Antibody Fv design against a WGR domain-containing protein

Target, a WGR domain-containing protein (possibly a single domain of it): MTRPRMIFPKSRDSATSRAESKTDYEIYATYRRTTEGAFVGLLKVVRKTDGRLLFPFAGAPDIGPFDSGREAREAAQRYGENVVTGDLQNPEA

Starting Fv, numbered sequentially along each chain, with residues marked HC (heavy) or LC (light) to distinguish them from the target's: VH: QVQLQESGPGLVKPSETLSLTCTVSGFVSIGQKIHWVRQAPGKGLEWLGVIRVGIGTNYNTPFTSRLTISVDTSKNQFSLKLSSVTAADTAVYYCARHYLKALDHWGQGTLVTVSS VL: EIVLTQSPDFQSVTPKEKVTITCRASQSVGSNLHWYQQKPDQSPKLLIKHASTLASGIPSRFSGSGSGTDFTLTINSLEAEDAATYYCQQSYDKLWTFGQGTKLEIK

Predicted starting complex, target first:
């Protein structure tokens, strides 16, 4: 079973099954340091069933600031988990 | 832009529970730290405590038995409850955002008067 | 508990003069000392973070110095709008504390 990758450009395949569980998503969480020494989370969420990028989206909020890179990454991970849970309940087309 | 706004009843009777809400916008609340600070009329600032969303709380020592700070992330709302209030709890209550171990944005404050 | 003692409690000053306010900590706080301005009927506003770093949007006439136990806030050329109460605050330990405040009035 191959790991899903970023899909650019996105396509919709009518034979692709719908996302049914959290294992149908990939969450990529990391951080960057700001010039003031604070940390912000960096997040990408991909739905594996059709390759759709769920995060970031236009107007997506910044994740931060935090006192440490660990805090920033943990917040990004948790935000990504919320994105996944929300998509499972009301999938984006 | 970061905004915080406190709300709640202005008058609370002695022995009852003071309950306040801080509504935030302009930042993601997950993993963030929000502090509560109060100021009795004509007096200085008193730190009450902090919540780190999803992790826990830390309260100033005199308040550990009476204070509860909580959050509803779906509403971007933080709450403060202070039980068994007396006249000494009359103050302006502020919520403020943690930034590099300082408080960079403050709400406008809400006055709570404890009186019969 | 780390006690912060400010000096003076109150000062009446003339515009354009230099003003110095001190904050002494009961034990070392390193550079974890911050300054706030509170104008009448307003919420506090962050002026200086980590002893000497100006907060965003703060005029350059404000400066801070010190480390350990002795800290100074300086206003180099006082303006009328600087009439306010000033507080120091430490974040060295889990239990944050504020100084008692220094009230500045304009003559």
């Amino acid at each position: 079973m191959t790991r899903p990758r970023m899909i650019f450009p996105k396509s919709r395949d009518s034979a692709t099954s719908r996302a049914e569980s959290k294992t149908d998503y990939e969450i990529y969480a990391t951080y960057r340091r700001t010039t003031e020494g604070a940390f912000v989370g960096l997040l990408k969420v991909v739905r594996k069933t059709d390759g759709r990028l769920l995060f970031p989206f236009a107007g997506a909020p910044d994740i931060g600031p935090f006192d440490s890179g660990r805090e920033a990454r943990e917040a990004a991970q948790r935000y990504g988990e919320n994105v996944v849970t929300g998509d499972l309940q009301n999938p984006e087309a | 832009q970061v905004q915080l706004q406190e709300s709640g009843p202005g008058l609370v009777k002695p022995s009852e529970t003071l309950s306040l809400t801080c509504t935030v916008s302009g930042f993601v609340s997950i993993g963030q730290k929000i502090h509560w600070v109060r100021q009795a009329p004509g007096k200085g600032l008193e730190w009450l405590g902090v919540i780190r969303v999803g992790i826990g709380t830390n309260y100033n020592t005199p308040f550990t038995s009476r204070l509860t700070i909580s959050v509803d992330t779906s509403k971007n709302q933080f709450s403060l409850k202070l039980s068994s209030v007396t006249a000494a709890d009359t103050a302006v209550y502020y919520c403020a955002r943690h930034y590099l171990k300082a408080l960079d944005h403050w709400g406008q404050g809400t006055l709570v008067t404890v009186s019969s | 508990e780390i006690v912060l003692t400010q000096s003076p409690d109150f000062q009446s000053v003339t515009p354009k003069e230099k003003v110095t306010i001190t904050c002494r900590a009961s034990q070392s706080v390193g550079s974890n000392l911050h300054w706030y301005q509170q104008k009448p009927d307003q919420s506090p506003k962050l002026l200086i973070k980590h002893a000497s770093t100006l907060a965003s949007g703060i005029p350059s006439r404000f400066s801070g110095s010190g480390s350990g136990t002795d800290f100074t806030l300086t206003i180099n050329s006082l303006e009328a709008e600087d009439a306010a109460t000033y507080y120091c605050q430490q974040s060295y330990d889990k239990l944050w504390t504020f100084g008692q405040g220094t009230k500045l009035e304009i003559k």

All structures and outcomes below were predicted by a model, and none was checked by experiment.

1. The first candidate had isoleucine in place of HC Gly31, phenylalanine in place of both HC Arg52 and HC Tyr99, and methionine in place of HC Arg97. The glycine had grazed target Phe66 and Ala75, while HC Arg52 formed salt bridges with Glu71 and Glu74. HC Arg97 and HC Tyr99 had rested on Pro65, the tyrosine also touching Ala38 and hydrogen-bonding to Glu36. Predicted binding was far weaker than for the starting design, which remained the reference. No reliable pose emerged, possibly because several target acids lost polar partners.

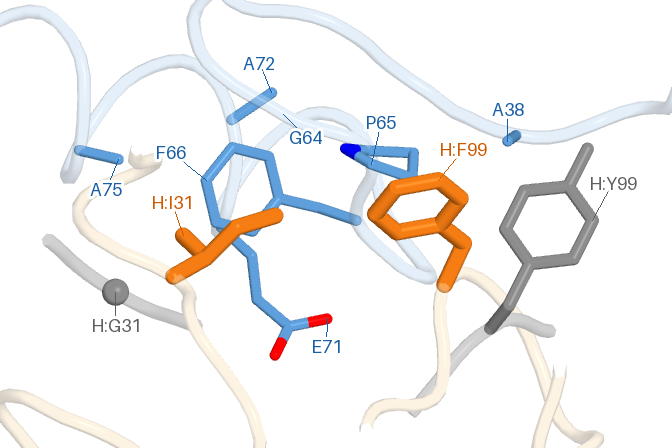
Phenylalanine in place of HC Tyr99 and isoleucine in place of HC Gly31, overlaid on the earlier pose near Pro65 and Phe66, with old side chains gray, new ones orange and target residues blue. In every panel, a dashed line is a polar contact in that particular model; the text follows the consensus of the predictions, so the two can differ.

2. Histidine went in place of HC Gln32, serine in place of HC Arg52 and phenylalanine in place of HC Gly54. The glutamine had hydrogen-bonded to the target backbone at Gly64 and Pro65, the arginine had paired with Glu71 and Glu74, and the glycine had no stable contact. This candidate ranked higher and became the reference. In a shifted pose, HC Phe54 lay against Ala75, Arg78 and Tyr79, and its backbone bonded to Arg78. The histidine and serine made little contact, so covering this helix plausibly outweighed the lost polar bonds.

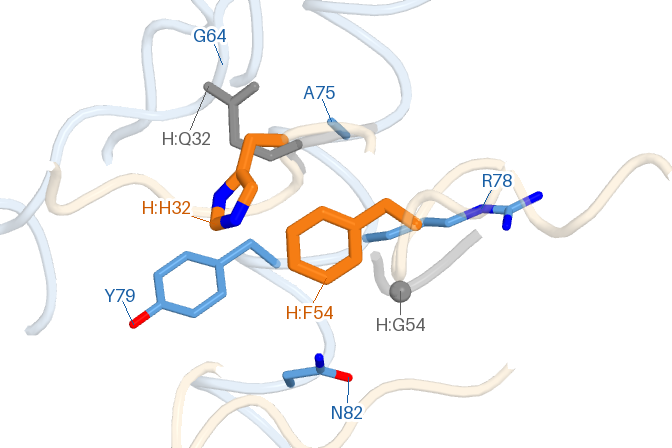
Phenylalanine in place of HC Gly54 and histidine in place of HC Gln32 near Gly64, Arg78 and Tyr79, with the old binder overlaid on the new pose.

3. The replacements were glycine in place of HC Ser29, phenylalanine in place of HC Gly31, leucine in place of HC His32 and valine in place of HC Tyr99. The serine had bonded to the target's Gly64 backbone and the tyrosine to Glu36, while the glycine and histidine skimmed Phe66 and Gly64. The candidate underperformed badly in silico. HC Phe31 gained broad contact with Pro61 through Gly64, Phe66 and Tyr79, but this apparently could not offset the lost side-chain hydrogen bonds.

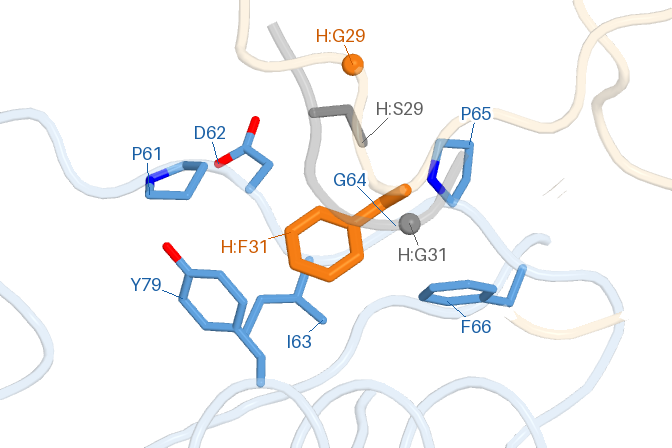
Phenylalanine in place of HC Gly31 and glycine in place of HC Ser29, beside Pro61 through Phe66.

4. Methionine was tried in place of both HC Phe54 and HC Tyr99, with histidine in place of HC Ile55. The two rings had engaged the target helix and the Glu36 region, respectively, and the isoleucine had touched Glu71. Predicted binding was much weaker. HC Met54 missed Tyr79, HC Met99 kept only Pro65 and HC His55 hardly reached Glu71, suggesting that flexible chains were poor substitutes for the rings.

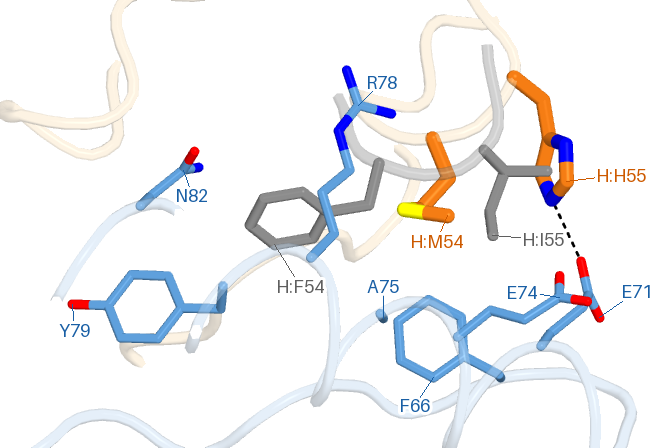
Methionine in place of HC Phe54 and histidine in place of HC Ile55, facing Glu71, Ala75 and Arg78.

5. This candidate carried histidine in place of HC Lys33, tyrosine in place of HC His98 and arginine in place of HC Tyr99. The lysine had formed salt bridges with target Asp67 and Glu71, HC His98 had bonded to Asp67, and HC Tyr99 to Glu36. It ranked far lower. The model found no dependable pose, perhaps because the network around Asp67 was dismantled.

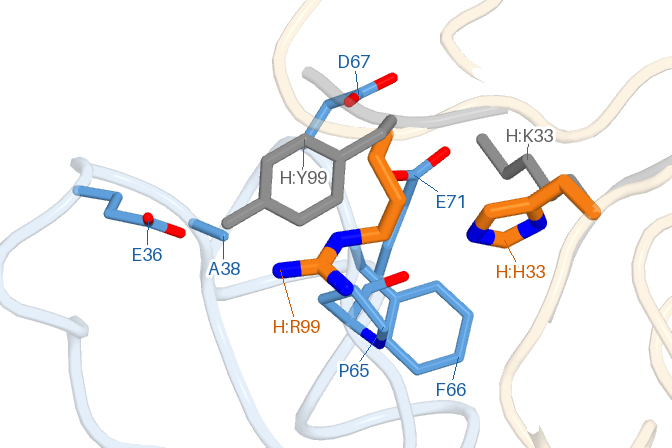
Arginine in place of HC Tyr99 and histidine in place of HC Lys33, overlaid on the earlier pose near Glu36, Asp67 and Glu71.

6. Glutamate stood in place of HC Phe54, which had covered target Ala75, Arg78 and Tyr79, and asparagine in place of HC Ile55, which had touched Glu71. The pair was predicted to diminish binding sharply. The glutamate retained only Arg78, and the asparagine scarcely met Glu71. Despite its charged residues, this helix face seemed to prefer nonpolar cover.

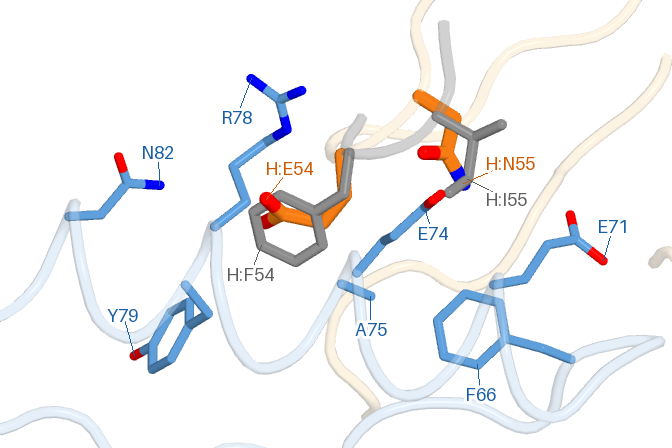
Glutamate in place of HC Phe54 and asparagine in place of HC Ile55, near Glu71, Arg78 and Tyr79.

7. Histidine was put in place of both HC Ile55, which had touched target Glu71, and HC Leu100, which had rested on Glu36 and Ala38. The candidate ranked lower. Yet HC His55 met Phe66 and bonded to the Glu71 backbone, and HC His100 bonded to the backbone of Glu36 and Gly37. These added contacts did not explain the decline.

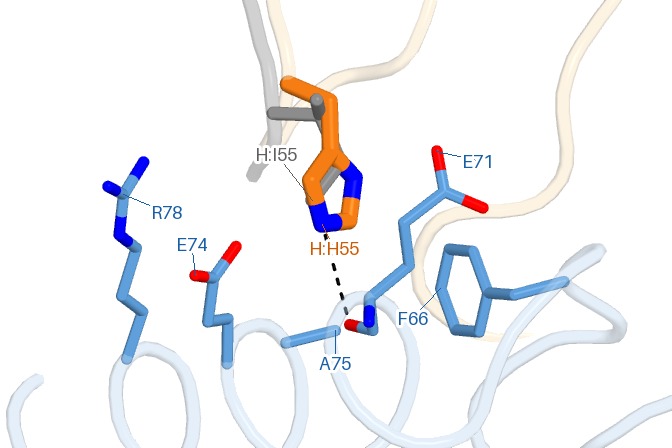
Histidine in place of HC Ile55, beside Phe66 and Glu71.

8. Asparagine went in place of both HC Ser29 and HC His98, hydrogen-bond partners of the target's Gly64 backbone and Asp67, respectively. Predicted binding was stronger, and the candidate became the reference. Both bonds survived, HC Asn29 added packing against Asp62 and Gly64, and HC Gly31 gained a backbone bond to Gly64. A closer fit along this target loop probably helped, although neither replacement was tested alone.

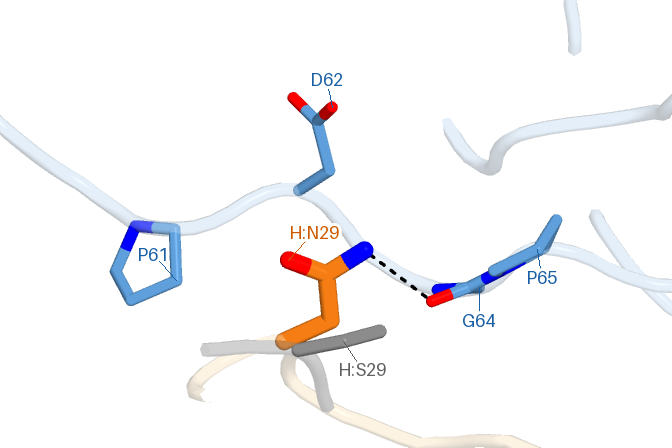
Asparagine in place of HC Ser29, beside Asp62 and Gly64.

9. Next came glutamine in place of HC Asn29, leucine in place of HC His32, serine in place of HC Gly56 and glutamate in place of HC Asn98. The asparagines had bonded to target Gly64 and Asp67, the histidine had brushed Gly64 through Phe66, and the glycine had no lasting contact. The candidate underperformed by a wide margin in silico. The pose moved, both asparagine bonds vanished and HC Glu98 sat near Glu71, making charge repulsion a likely contributor.

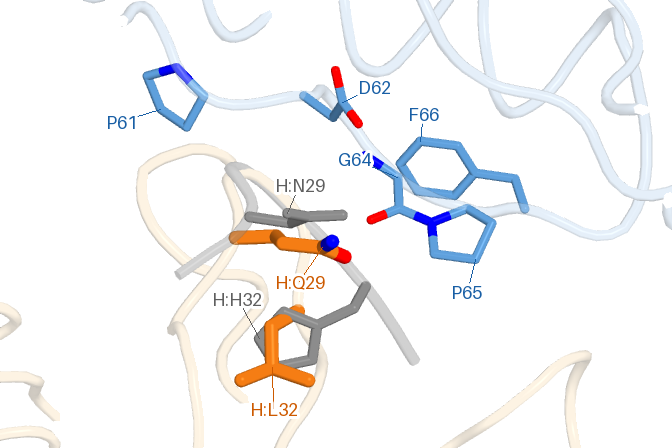
Glutamine in place of HC Asn29 and leucine in place of HC His32, near Asp62, Gly64 and Pro65.

10. Asparagine was tried in place of HC Val28, which had grazed target Pro61, and leucine in place of HC Ile55, which had nestled among Phe66, Glu71, Glu74 and Ala75. Predicted binding was weaker. HC Asn28 bonded to the backbone of Gly59 and Asp62, but neighboring binder residues lost packing on Phe55, Asp62 and Pro65, and the leucine missed Ala75. The lost packing may have mattered more than the new bonds.

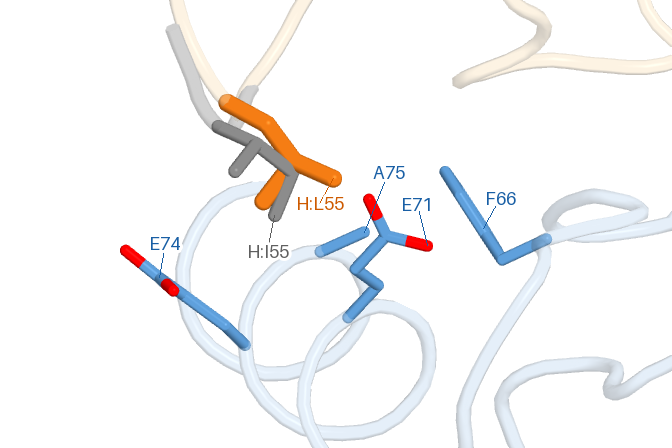
Leucine in place of HC Ile55, among Phe66, Glu71, Glu74 and Ala75.

11. This candidate had lysine in place of HC Asn29, asparagine in place of HC Lys33 and valine in place of HC Phe54. The old residues had held target Asp62 and Gly64, the Asp67 and Glu71 pair, and the helix around Arg78, respectively. It ranked far below the reference. No trustworthy pose was found, presumably because several anchors were disturbed together.

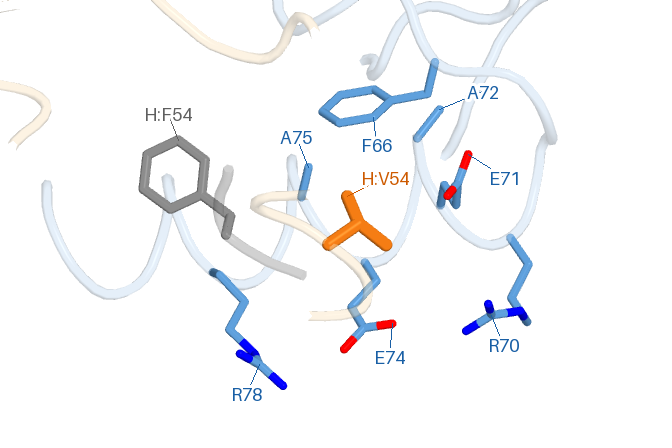
Valine in place of HC Phe54, overlaid on the earlier pose near Ala75 and Arg78.

12. Serine went in place of HC Asn98, a partner of target Asp67, and phenylalanine in place of HC Leu100, which had covered Glu36 through Ala38. These replacements were predicted to diminish binding greatly. The serine made no stable contact and the phenylalanine kept only Ala38. Serine was probably too short, and the ring may have fitted less well than leucine.

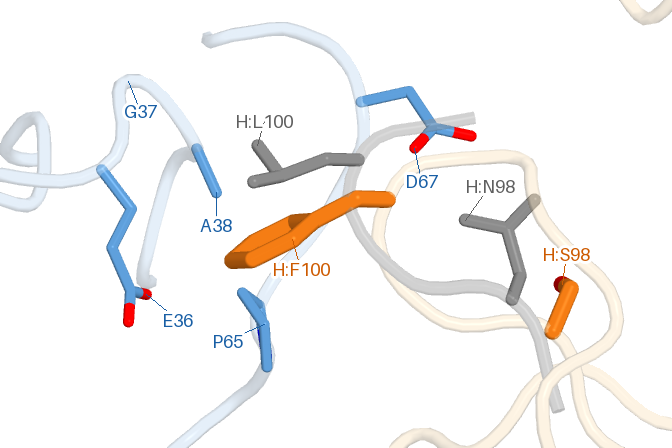
Phenylalanine in place of HC Leu100 and serine in place of HC Asn98, near Glu36, Ala38 and Asp67.

13. The candidate combined alanine in place of HC Gly31, valine in place of HC Ile55, serine in place of HC Gly56 and aspartate in place of LC Gly30. HC Gly31 had bonded to the target's Gly64 backbone, the isoleucine had touched Phe66, Glu71, Glu74 and Ala75, and the other glycines had no regular partner. It outperformed the reference in silico and was carried forward. The alanine kept the backbone bond and added packing on Phe66, though HC Ile30 lost its own bond to Gly64. The valine retained the isoleucine's partners, while the serine and aspartate stayed unengaged. The added methyl group may have improved the fit, but its effect was not isolated.

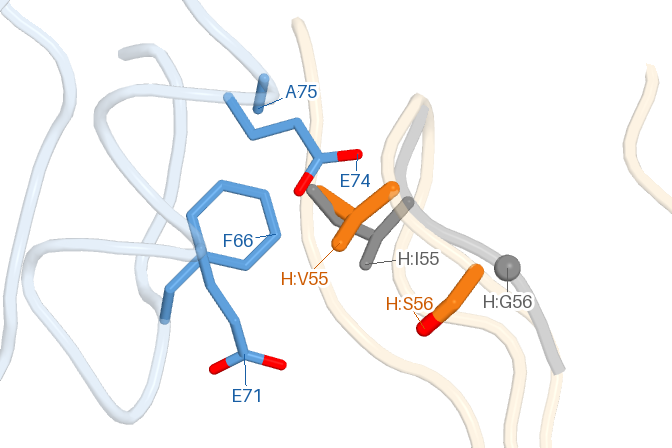
Valine in place of HC Ile55 and serine in place of HC Gly56, with Phe66, Glu71, Glu74 and Ala75.

14. Serine stood in place of HC His32, glycine in place of HC Phe54 and glutamine in place of HC Asn98. The histidine had skimmed target Gly64 through Phe66, the phenylalanine had covered the helix, and the asparagine had bonded to Asp67. Predicted binding was far weaker. The pose was uncertain, and removal of the ring was one plausible cause.

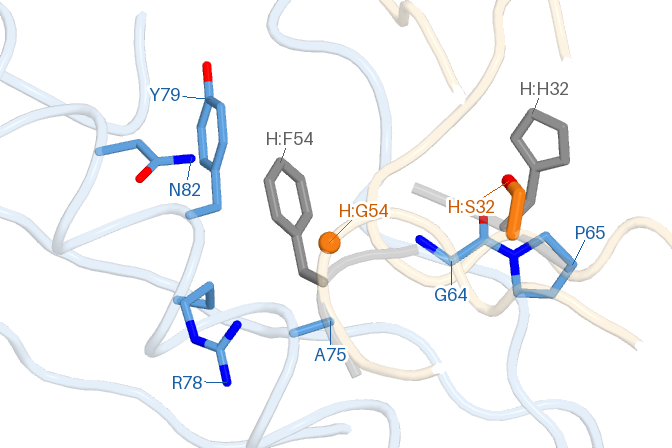
Glycine in place of HC Phe54 and serine in place of HC His32, overlaid on the earlier pose near Gly64, Arg78 and Tyr79.

15. Glutamine was put in place of HC Asn29, and glycine in place of both HC Ala31 and HC Phe54. The first two had bonded to target Gly64, and the ring had lain on Ala75, Arg78 and Tyr79. This candidate ranked much lower. It could not be placed reliably, perhaps because its hold on both loop and helix was reduced.

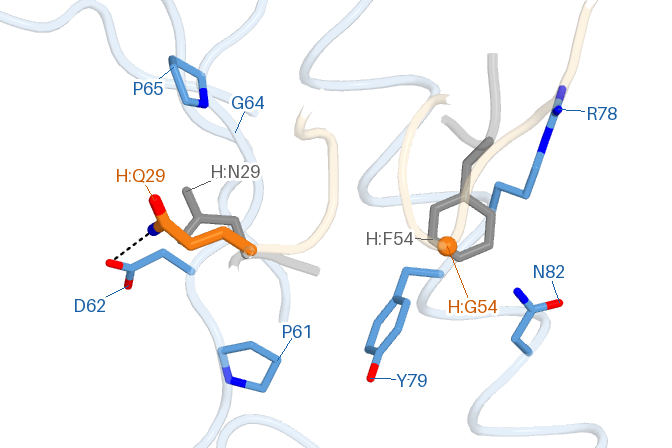
Glutamine in place of HC Asn29 and glycine in place of HC Phe54, with Asp62, Gly64, Arg78 and Tyr79.

16. The replacements were tyrosine in place of HC Lys33, glutamine in place of HC Phe54 and histidine in place of HC Lys101. HC Lys33 had paired with target Asp67 and Glu71, the ring had covered the helix, and HC Lys101 had bonded through its backbone to Asp67. The candidate underperformed severely in silico. With no credible pose, the loss of the salt bridges and ring could only be suspected as the cause.

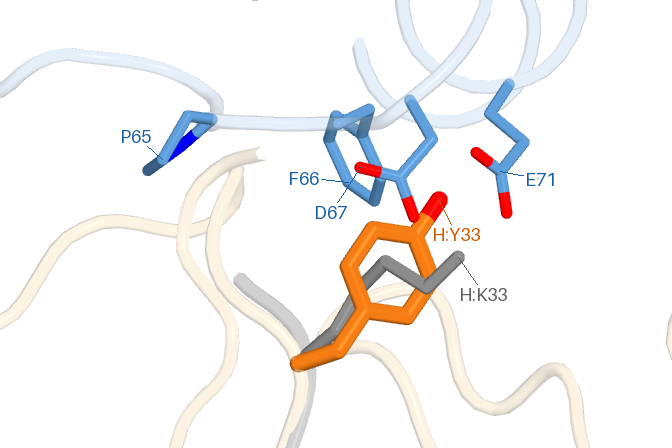
Tyrosine in place of HC Lys33, overlaid on the earlier pose near Asp67 and Glu71.

17. This candidate had aspartate in place of HC Val28, phenylalanine in place of HC Ile30, glycine in place of HC Ala31 and arginine in place of HC Lys101. The valine had grazed target Pro61, and the isoleucine had sat among Phe55, Pro61, Ile63 and Tyr79. The alanine had touched Gly64 and Phe66, and the lysine Asp67. Predicted binding was weaker. The new ring also reached Phe57, the aspartate rested on Pro61 and the arginine kept Asp67, but the glycine lost Phe66. That loss, or an acid facing an acidic target, may have outweighed the gains.

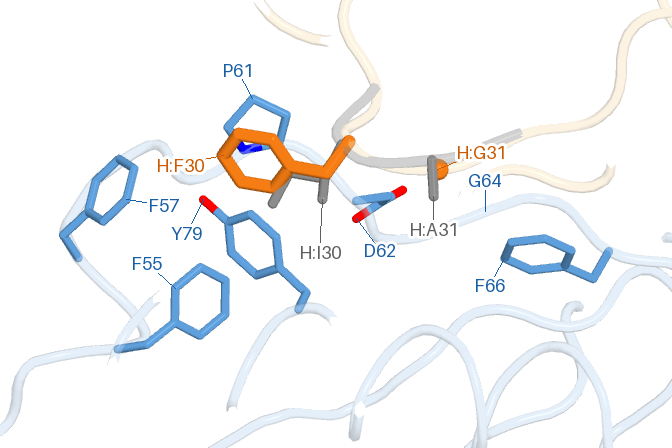
Phenylalanine in place of HC Ile30 and glycine in place of HC Ala31, near Phe55, Phe57, Phe66 and Tyr79.

Candidate 13 was the best overall and ranked far higher than the start, having accumulated the replacements of candidates 2, 8 and 13.

Final sequence: VH: QVQLQESGPGLVKPSETLSLTCTVSGFVNIAHKIHWVRQAPGKGLEWLGVISVFVSTNYNTPFTSRLTISVDTSKNQFSLKLSSVTAADTAVYYCARNYLKALDHWGQGTLVTVSS VL: EIVLTQSPDFQSVTPKEKVTITCRASQSVDSNLHWYQQKPDQSPKLLIKHASTLASGIPSRFSGSGSGTDFTLTINSLEAEDAATYYCQQSYDKLWTFGQGTKLEIK

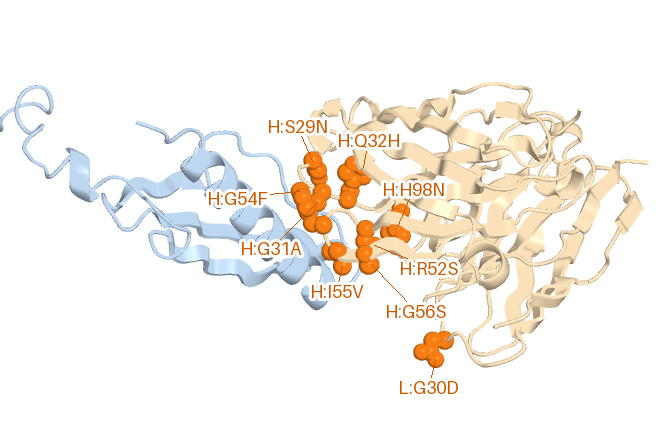
The final complex, with the target pale blue, the binder pale orange and side chains differing from the start as orange spheres.

The predictions favored a heavy-chain interface, though replacements always came in groups, so individual preferences remained inferences. The target helix suited an aromatic ring at HC 54 over Ala75, Arg78 and Tyr79, beside a beta-branched nonpolar residue at HC 55. The stretch from Pro61 to Phe66 suited the hydrogen-bonding HC Asn29, the hydrophobic HC Ile30 and the small HC Ala31. Asp67 and Glu71 called for the positive charge of HC Lys33, with HC Asn98 and the HC Lys101 backbone also bonding to Asp67. Near Glu36, the models preferred the hydroxyl-bearing ring of HC Tyr99 and the aliphatic HC Leu100. They disfavored candidates that gave up HC Lys33, HC Phe54 or HC Tyr99, made HC 55 polar, lengthened HC Asn29, or put an acid at HC 98.